# A Nanobody Against a Helical Antitoxin Surface

An aspartate sat at the rim of a largely hydrophobic hollow between the target's helices, placing a charged hydrogen-bond acceptor beside methionine, isoleucine and valine side chains. The target was a protein from Bifidobacteriaceae described as an antitoxin component of a toxin-antitoxin system, and the sequence used may represent one domain of it. The binder was a nanobody (VHH) of 116 residues.

Target sequence: MSKSNKTNDMVHVAAIRKYLRTAEKFITNVNFDEFTQDEEKQYAVAHAIEQAGENVKKLSTSFRKNVNNVEWREIAGMRDCIVHNYEGIDLEILYFSVKQDSKKVIEILTEYIDKNKEFYNDDLVDFTRVNKPID

Starting nanobody: QVQLQESGGGLVQPGGSLRLSCAASGDIRSIIAGGWYRQSPGKQRELVATISPFLSGNHVYSVKGRFTISRENAKNAWYLQMNSLKPEDTGVYYCHALLRGGPSSWGQGTQVTVSS

Folding the sequences together gives this model.
């Protein structure tokens, strides 16, 4: 398999990890009751999960097949749920998915990055360069 | 459309156990996450347990350690095992499915009553 396929996947892997870390950061010391009362954090976490899901959709099929202990389809589905039905977002599932499960996904992605370090660099997490809108 | 049907509720003494079942039918592929909520008298509906939308296998979240959620491999049924039940667990238990392209789906609810 060419190095360009791994380079392309790494862009999205790095972005997914960054967005999940961002979501975790927003709720690290925030219990669920506080989260339900903080609309700004609700939007921030939902946006981070939406962006993670956008990047999941751009991962190669080969990558998703080889890293099969993550529910890639369901993470992408959460993005679709958020985009099409924001006012119907289940805050409990959003909060607890981040609080309980994001850390494990981040660990899986970190292990992948560490095993493929030659394709990684800090520019991949510069969102002004990685996530610019496509005109 | 996804339809959900609960079963397994009832009256139980403190310290007892119940196993709730949720059967899903219809567009099963649209289910992102299955879970359980409850509504106790005088309180708002609250999450009890959910299947992880992020991780494969047996990764689940449960608010109380006495409660365990599990699922069928085909994602068309999931269960709530409730152990060491207390009077405070009394309430109506609803199964819940988070759906990819529309509002969540809810069951009709099953009553759980814990009383000596």
């Amino acid at each position: 398999m060419s190095k360009s396929n791994k380079t392309n996947d790494m862009v999205h892997v790095a972005a997914i990890r960054k967005y999940l870390r961002t979501a975790e950061k927003f709720i690290t010391n925030v219990n669920f009751d506080e989260f339900t009362q903080d609309e700004e954090k609700q939007y921030a976490v939902a946006h981070a999960i939406e962006q993670a899901g956008e990047n999941v959709k751009k991962l190669s099929t080969s990558f998703r097949k080889n890293v099969n202990n993550v529910e890639w389809r369901e993470i992408a589905g959460m993005r679709d749920c958020i985009v099409h039905n924001y006012e119907g977002i289940d805050l409990e599932i959003l909060y607890f998915s981040v609080k309980q499960d994001s850390k494990k996904v981040i660990e899986i992605l970190t292990e992948y990055i560490d095993k493929n370090k030659e394709f990684y660099n800090d520019d991949l997490v510069d969102f002004t360069r990685v996530n610019k809108p496509i005109d | 459309q996804v339809q959900l049907q609960e079963s397994g509720g009832g009256l139980v003494q403190p310290g007892g156990s119940l196993r709730l079942s949720c059967a899903a039918s219809g567009d099963i592929r649209s289910i992102i996450a299955g879970g359980w909520y409850r509504q106790s008298p005088g309180k708002q509906r609250e999450l009890v347990a959910t299947i992880s939308p992020f991780l494969s296998g047996n990764h689940v979240y449960s608010v109380k350690g006495r409660f365990t959620i599990s699922r069928e491999n085909a994602k068309n049924a999931w269960y709530l095992q409730m152990n060491s039940l207390k009077p405070e667990d009394t309430g109506v238990y609803y199964c819940h499915a988070l759906l990819r392209g529309g509002p969540s789906s809810w069951g009709q609810g099953t009553q759980v009553t814990v009383s000596s």

The structures and the effects on binding described here were all computed predictions, and none was measured. Residues are numbered sequentially along each chain, without an antibody numbering scheme.

In the starting model, the aspartate, target D101, accepted a hydrogen bond from S52 in the binder's CDR2 loop, while binder F54 reached into the hollow. CDR1 and CDR3 lay against the target helix running from R73 to C81, and binder framework residues R71 and K75 formed salt bridges with nearby glutamates. Each round made one mutation in the running best and was judged against that design.

## CDR2 at the target loop and the aspartate

In round 1, editing the binder by S56G was predicted to make it bind the target more strongly. Binder S56 had rested against target N69 and formed hydrogen bonds with the backbone of N68 and N69. Glycine gave these up and only grazed target E71, so the contacts did not explain the gain. Because glycine can adopt backbone angles that are costly for other residues, it may have relieved strain in the loop. S56G was carried forward.

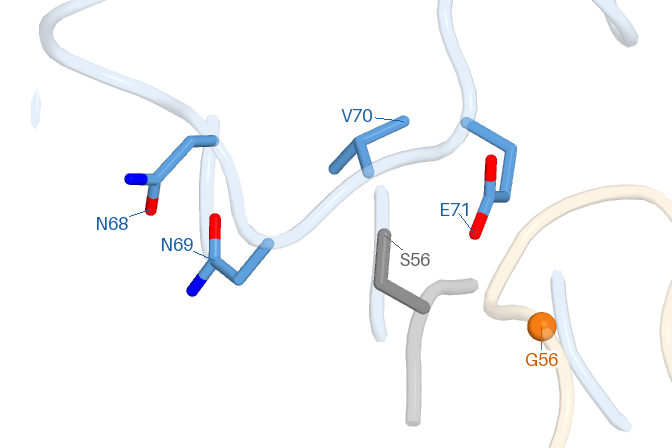
Binder S56G beside target N68, N69, V70 and E71, with the old side chain in gray, the new residue in orange and the target's residues in blue. In every panel, a dashed line is a polar contact in that particular model; a bond that most other predictions lack is treated as absent in the text.

For the S52N variant of round 2, predicted binding deteriorated sharply. The hydroxyl of binder S52 had been hydrogen-bonded to target D101, but with asparagine the nanobody could not be placed reliably on the target. An amide can also donate a hydrogen bond to a carboxylate, so the likelier difficulty was its greater size and different geometry. Serine was retained.

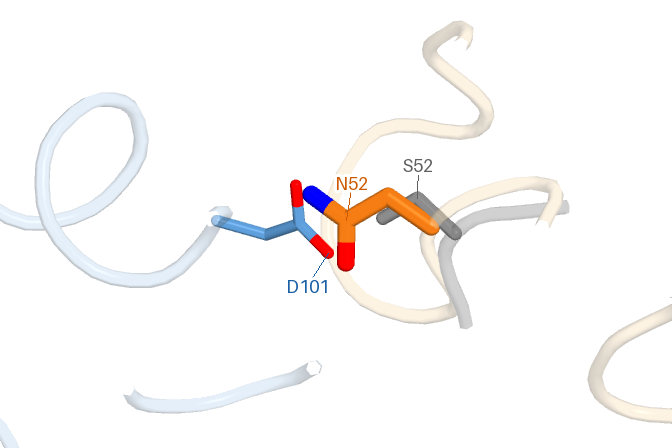
Binder S52N shown with target D101.

## CDR3 along the target helix

The R100S mutation in round 3 boosted predicted affinity for the target. Binder R100 had lain against target R73 and G77 and donated a hydrogen bond to the R73 backbone, which brought the positive charges of the arginines close together. In the starting design it had also paired with target D80. Serine kept the contact with G77, and elsewhere binder H59 gained hydrogen bonds to target Q100 and D101. Relief of charge repulsion plausibly outweighed what the arginine had contributed. R100S joined S56G in the running best.

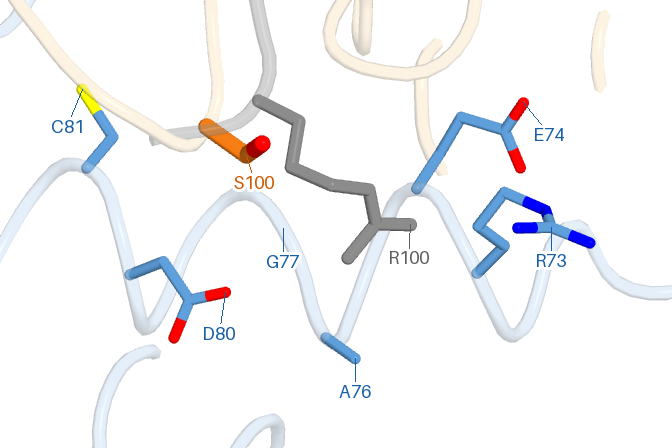
Binder R100S with target R73, E74, G77, D80 and neighboring residues.

## The hollow and its rim

Within the binder, the S52H change of round 4 greatly decreased modelled affinity for the target. The serine hydroxyl that bonded to target D101 was gone, and no dependable binding arrangement emerged. An imidazole ring probably needed more room than this part of the rim allowed. The mutation was dropped.

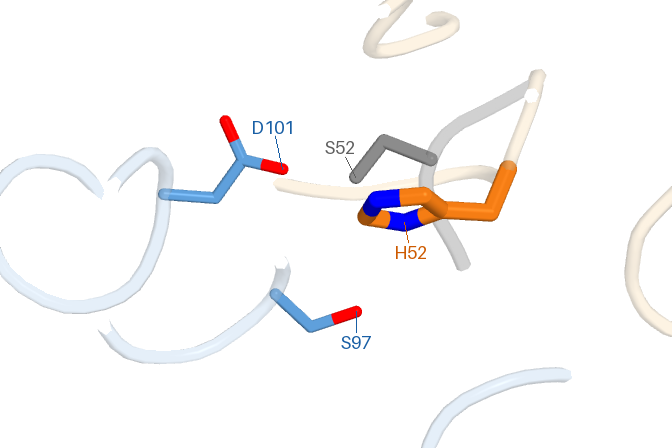
Binder S52H, laid onto the earlier design's pose, with target S97 and D101.

The reading on F54H, in round 5, was a large predicted loss in affinity. In the running best, binder F54 nestled among target L20, I75, M78, S97, D101, S102 and V105, and its backbone was hydrogen-bonded to that of target E71. The histidine variant gave no trustworthy complex for comparison. Although aromatic, histidine is smaller and more polar, and its nitrogens would presumably have been costly to bury among mostly nonpolar neighbors. Phenylalanine stayed.

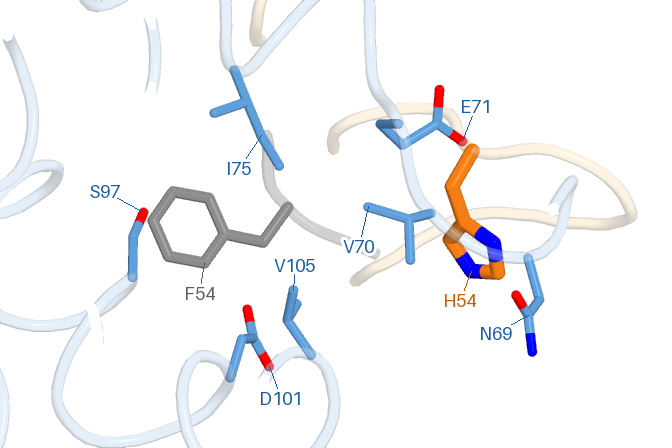
Binder F54H, superimposed on the earlier design's pose, with target residues including E71, I75, S97, D101 and V105.

Round 6 produced mutant F54Y, and its computed target binding was greatly diminished. Tyrosine preserved the ring that had sat against target I75, M78 and V105, yet the position of the nanobody again became uncertain. The added hydroxyl may have found neither space nor a hydrogen-bond partner at the bottom of the hollow, a common hazard when this seemingly conservative exchange is made in a buried site. The running best was unchanged.

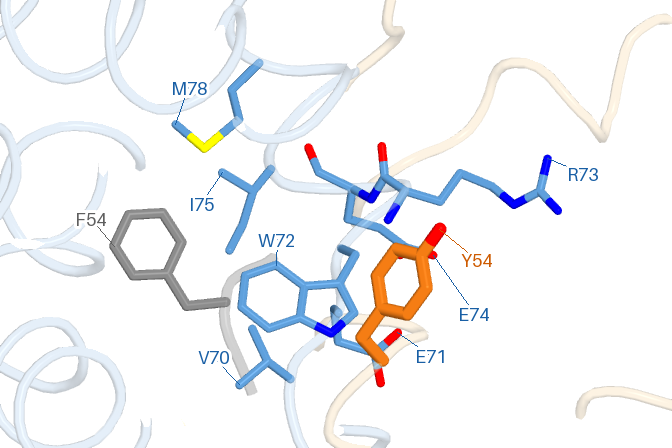
Binder F54Y, laid onto the earlier design's pose, with target V70 through I75 and M78.

When the binder was edited by L55I in round 7, it was expected to bind less strongly. Binder L55 had spread across target D101, K104 and V105, whereas isoleucine reached only K104. The contact of binder P53 with target I93 also disappeared, as did the hydrogen bond from binder H59 to target Q100. Since the two side chains are isomers, the loss pointed to shape: leucine branches farther from the backbone and apparently covered the rim better. Leucine was kept.

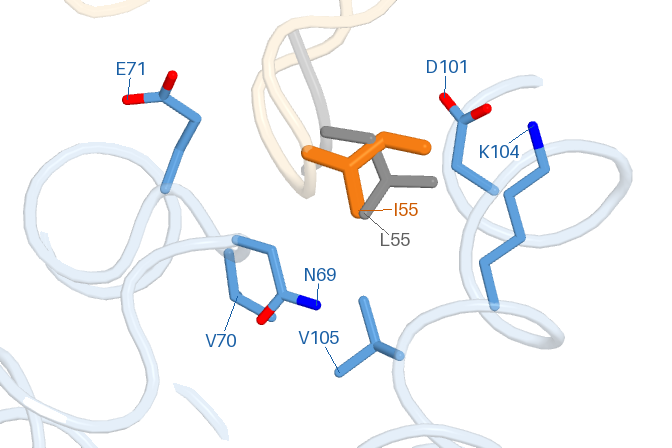
Binder L55I with target D101, K104 and V105 and the loop from N69 to E71.

For the F54R variant in round 8, modelled binding deteriorated. The nanobody adopted a different pose, in which R54 lay outside the hollow and merely brushed target V11, D123, L124, V130 and N131. Burying a positive charge in place of the phenyl ring was probably unfavorable. The loss was smaller than with histidine or tyrosine, but it described another arrangement and was no evidence that arginine fitted the hollow better. The variant was set aside.

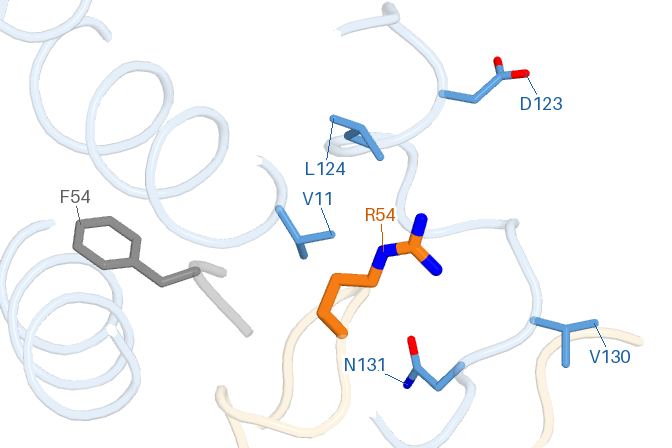
Binder F54R, with the old binder laid onto the new pose, near target V11, D123, L124, V130 and N131.

## The nonpolar patch beneath CDR3

The L98N mutation of round 9 compromised predicted affinity for the target. Binder L98 had bridged target C81 and I93, while asparagine made only glancing contact with target G88, I89, D90 and I93. Binder T50 gained a contact with I93, but binder S100 lost its contact with target G77, and binder H59 its hydrogen bonds to target Q100 and D101. Asparagine resembles leucine in outline, but its polar amide was likely a poor partner for this nonpolar patch. L98 remained.

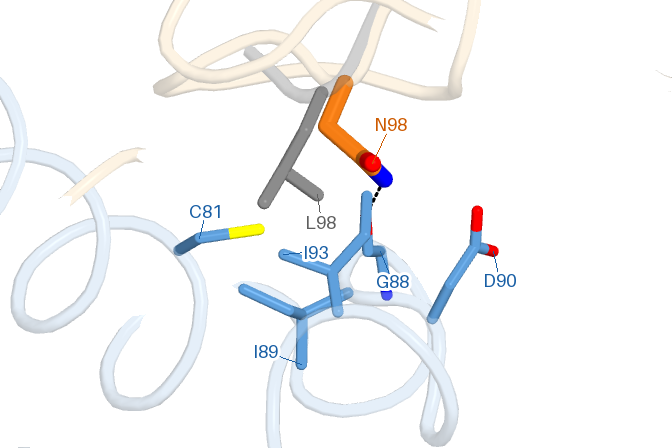
Binder L98N with target C81, G88, I89, D90 and I93.

## Along the CDR2 turn

The S52E change in round 10 markedly decreased the binder's computed affinity. It replaced the hydrogen-bond donor facing target D101 with a longer, negatively charged side chain, and the complex could not be modelled with confidence. Repulsion between carboxylates may have contributed, although the earlier losses with asparagine and histidine suggested that size alone could have been enough. The mutation was not kept.

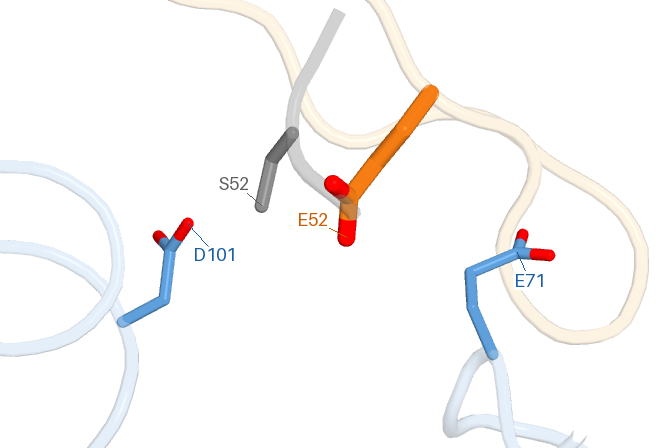
Binder S52E, overlaid on the earlier design's pose, with target E71 and D101.

For F54L in round 11, the prediction read as a large loss in affinity. Leucine still occupied the hollow, touching target I75, S97, D101 and S102, but it lacked phenylalanine's contacts with L20, M78 and V105 and the backbone hydrogen bond to E71. Binder I32 also parted from target M78, binder L55 from target V105, and binder H59 lost its bond to target Q100. Hydrophobicity alone therefore seemed insufficient, and the hollow appeared to need the reach and flat face of a phenyl ring. F54 was retained.

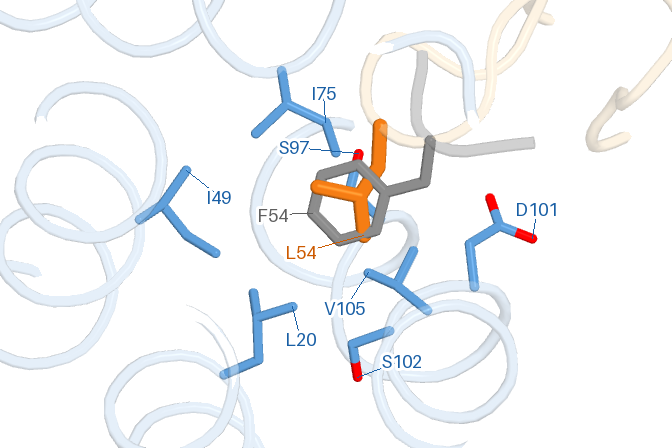
Binder F54L among target L20, I49, I75, S97, D101, S102 and V105.

Round 12 gave mutant G56P, with predicted target binding greatly enhanced. Where glycine had only skimmed target E71, the proline ring lay against N69, V70 and E71. Binder V60 gained a backbone hydrogen bond to target Q100. Binder H59 lost its bonds to Q100 and D101, and binder P53 its contact with target I93, so these interactions appeared dispensable.

Proline probably helped by adding contact surface and holding the turn in a suitable shape. Both flexible glycine and rigid proline had improved on serine, which suggested that the conformation of the turn mattered more than flexibility itself. P56 replaced glycine in the running best, alongside S100.

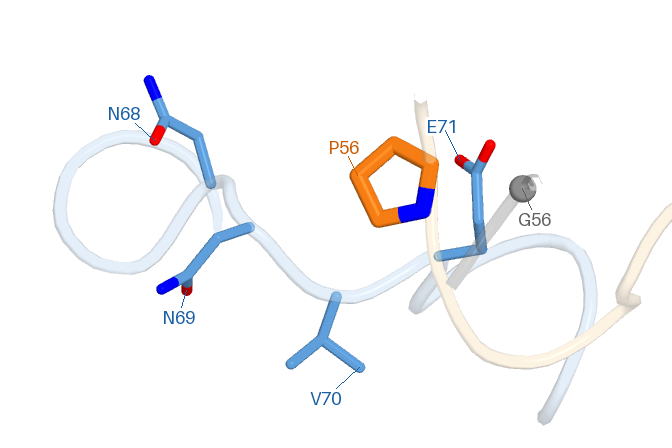
Binder G56P beside target N68, N69, V70 and E71.

Edited by S52T in round 13, the binder was predicted to bind less strongly. Threonine preserved the hydrogen bond to target D101 and added contacts with F96 and Q100. Binder A33 also met target I93, and binder Y37 gained a hydrogen bond and close contact with target E92. At the hollow, however, binder P53 lost target M78, and binder F54 lost target S102 and V105. The extra methyl group may have lifted CDR2 from its seat, while the surviving hydroxyl could explain why the loss was milder than with the other replacements at this position. Serine stayed.

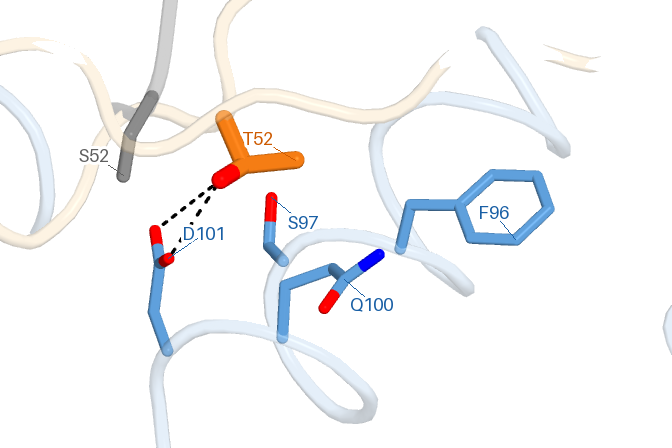
Binder S52T with target F96, S97, Q100 and D101.

## The flanking contacts of CDR1 and CDR3

For the I32L variant of round 14, computed binding deteriorated severely. Binder I32 had rested on target E74, G77 and M78, and leucine kept E74 and G77 but missed M78. That methionine also touched binder P53 and F54, so isoleucine's branch near the backbone may have completed a hydrophobic cluster shared by CDR1 and CDR2. Even so, the modest change in contacts did not fully account for so large a loss. Isoleucine was kept.

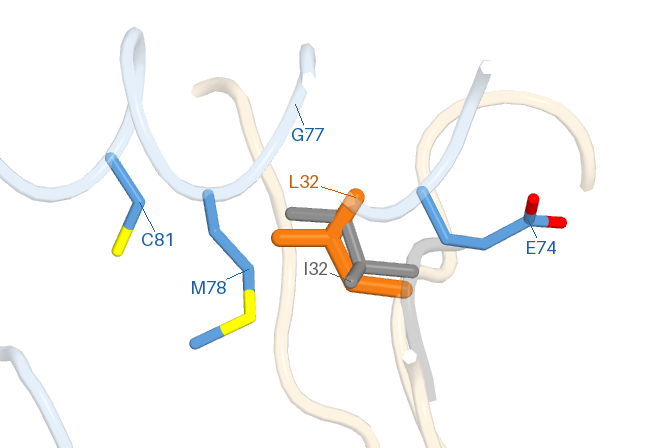
Binder I32L with target E74, G77, M78 and C81.

The H96Y mutation in round 15 heavily compromised predicted affinity. Binder H96, hydrogen-bonded to target D90 in the starting design, made only faint contact with target I93 in the running best. Tyrosine pressed more closely against I93, and binder L47 gained a contact with target F96. These added contacts left the loss unexplained, though the larger ring may have been difficult to accommodate at the base of CDR3. The mutation was discarded.

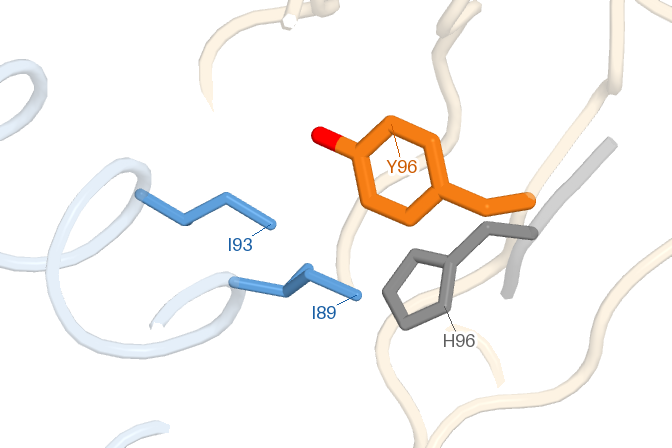
Binder H96Y with target I89 and I93.

## The interface as a whole

The best design overall was the one formed in round 12. It differed from the start by S56P and R100S, was predicted to bind far better, and had a confidently modelled interface.

Final nanobody: QVQLQESGGGLVQPGGSLRLSCAASGDIRSIIAGGWYRQSPGKQRELVATISPFLPGNHVYSVKGRFTISRENAKNAWYLQMNSLKPEDTGVYYCHALLSGGPSSWGQGTQVTVSS

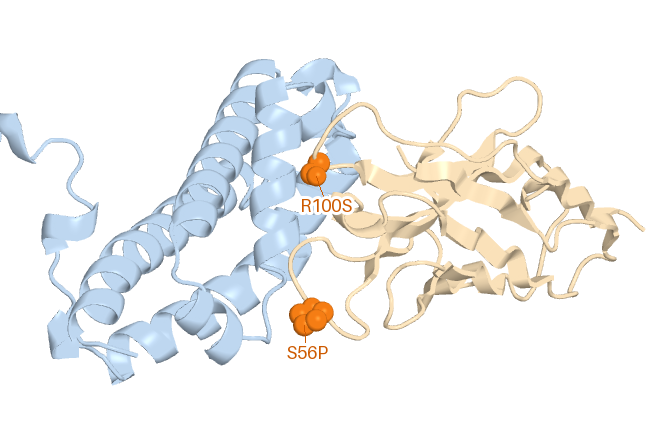
The whole final complex, with the target in pale blue, the binder in pale orange and the changed side chains, P56 and S100, as orange spheres.

The predictions favored a binder built around a closely fitted CDR2. Binder position 54 called for phenylalanine in the hollow lined by target I75, M78 and V105, and position 52 for the small hydroxyl side chain of serine facing target D101. Leucine at 55 covered the rim, and proline was the best residue tried at 56, against the target loop from N69 to E71. On the flanks, the models preferred isoleucine at binder position 32 against target M78, leucine at 98 between target C81 and I93, histidine over tyrosine at 96, and a small, neutral serine at 100. The salt bridges from binder R71 and K75 persisted, though their contribution was never tested.

The predictions argued against enlarging binder position 52, against polar, charged or smaller replacements for F54, against a polar amide at 98, and against a positive charge at 100 beside target R73. They also disfavored exchanging leucine and isoleucine at 32 or 55, where the target appeared to select for side-chain shape as well as hydrophobicity.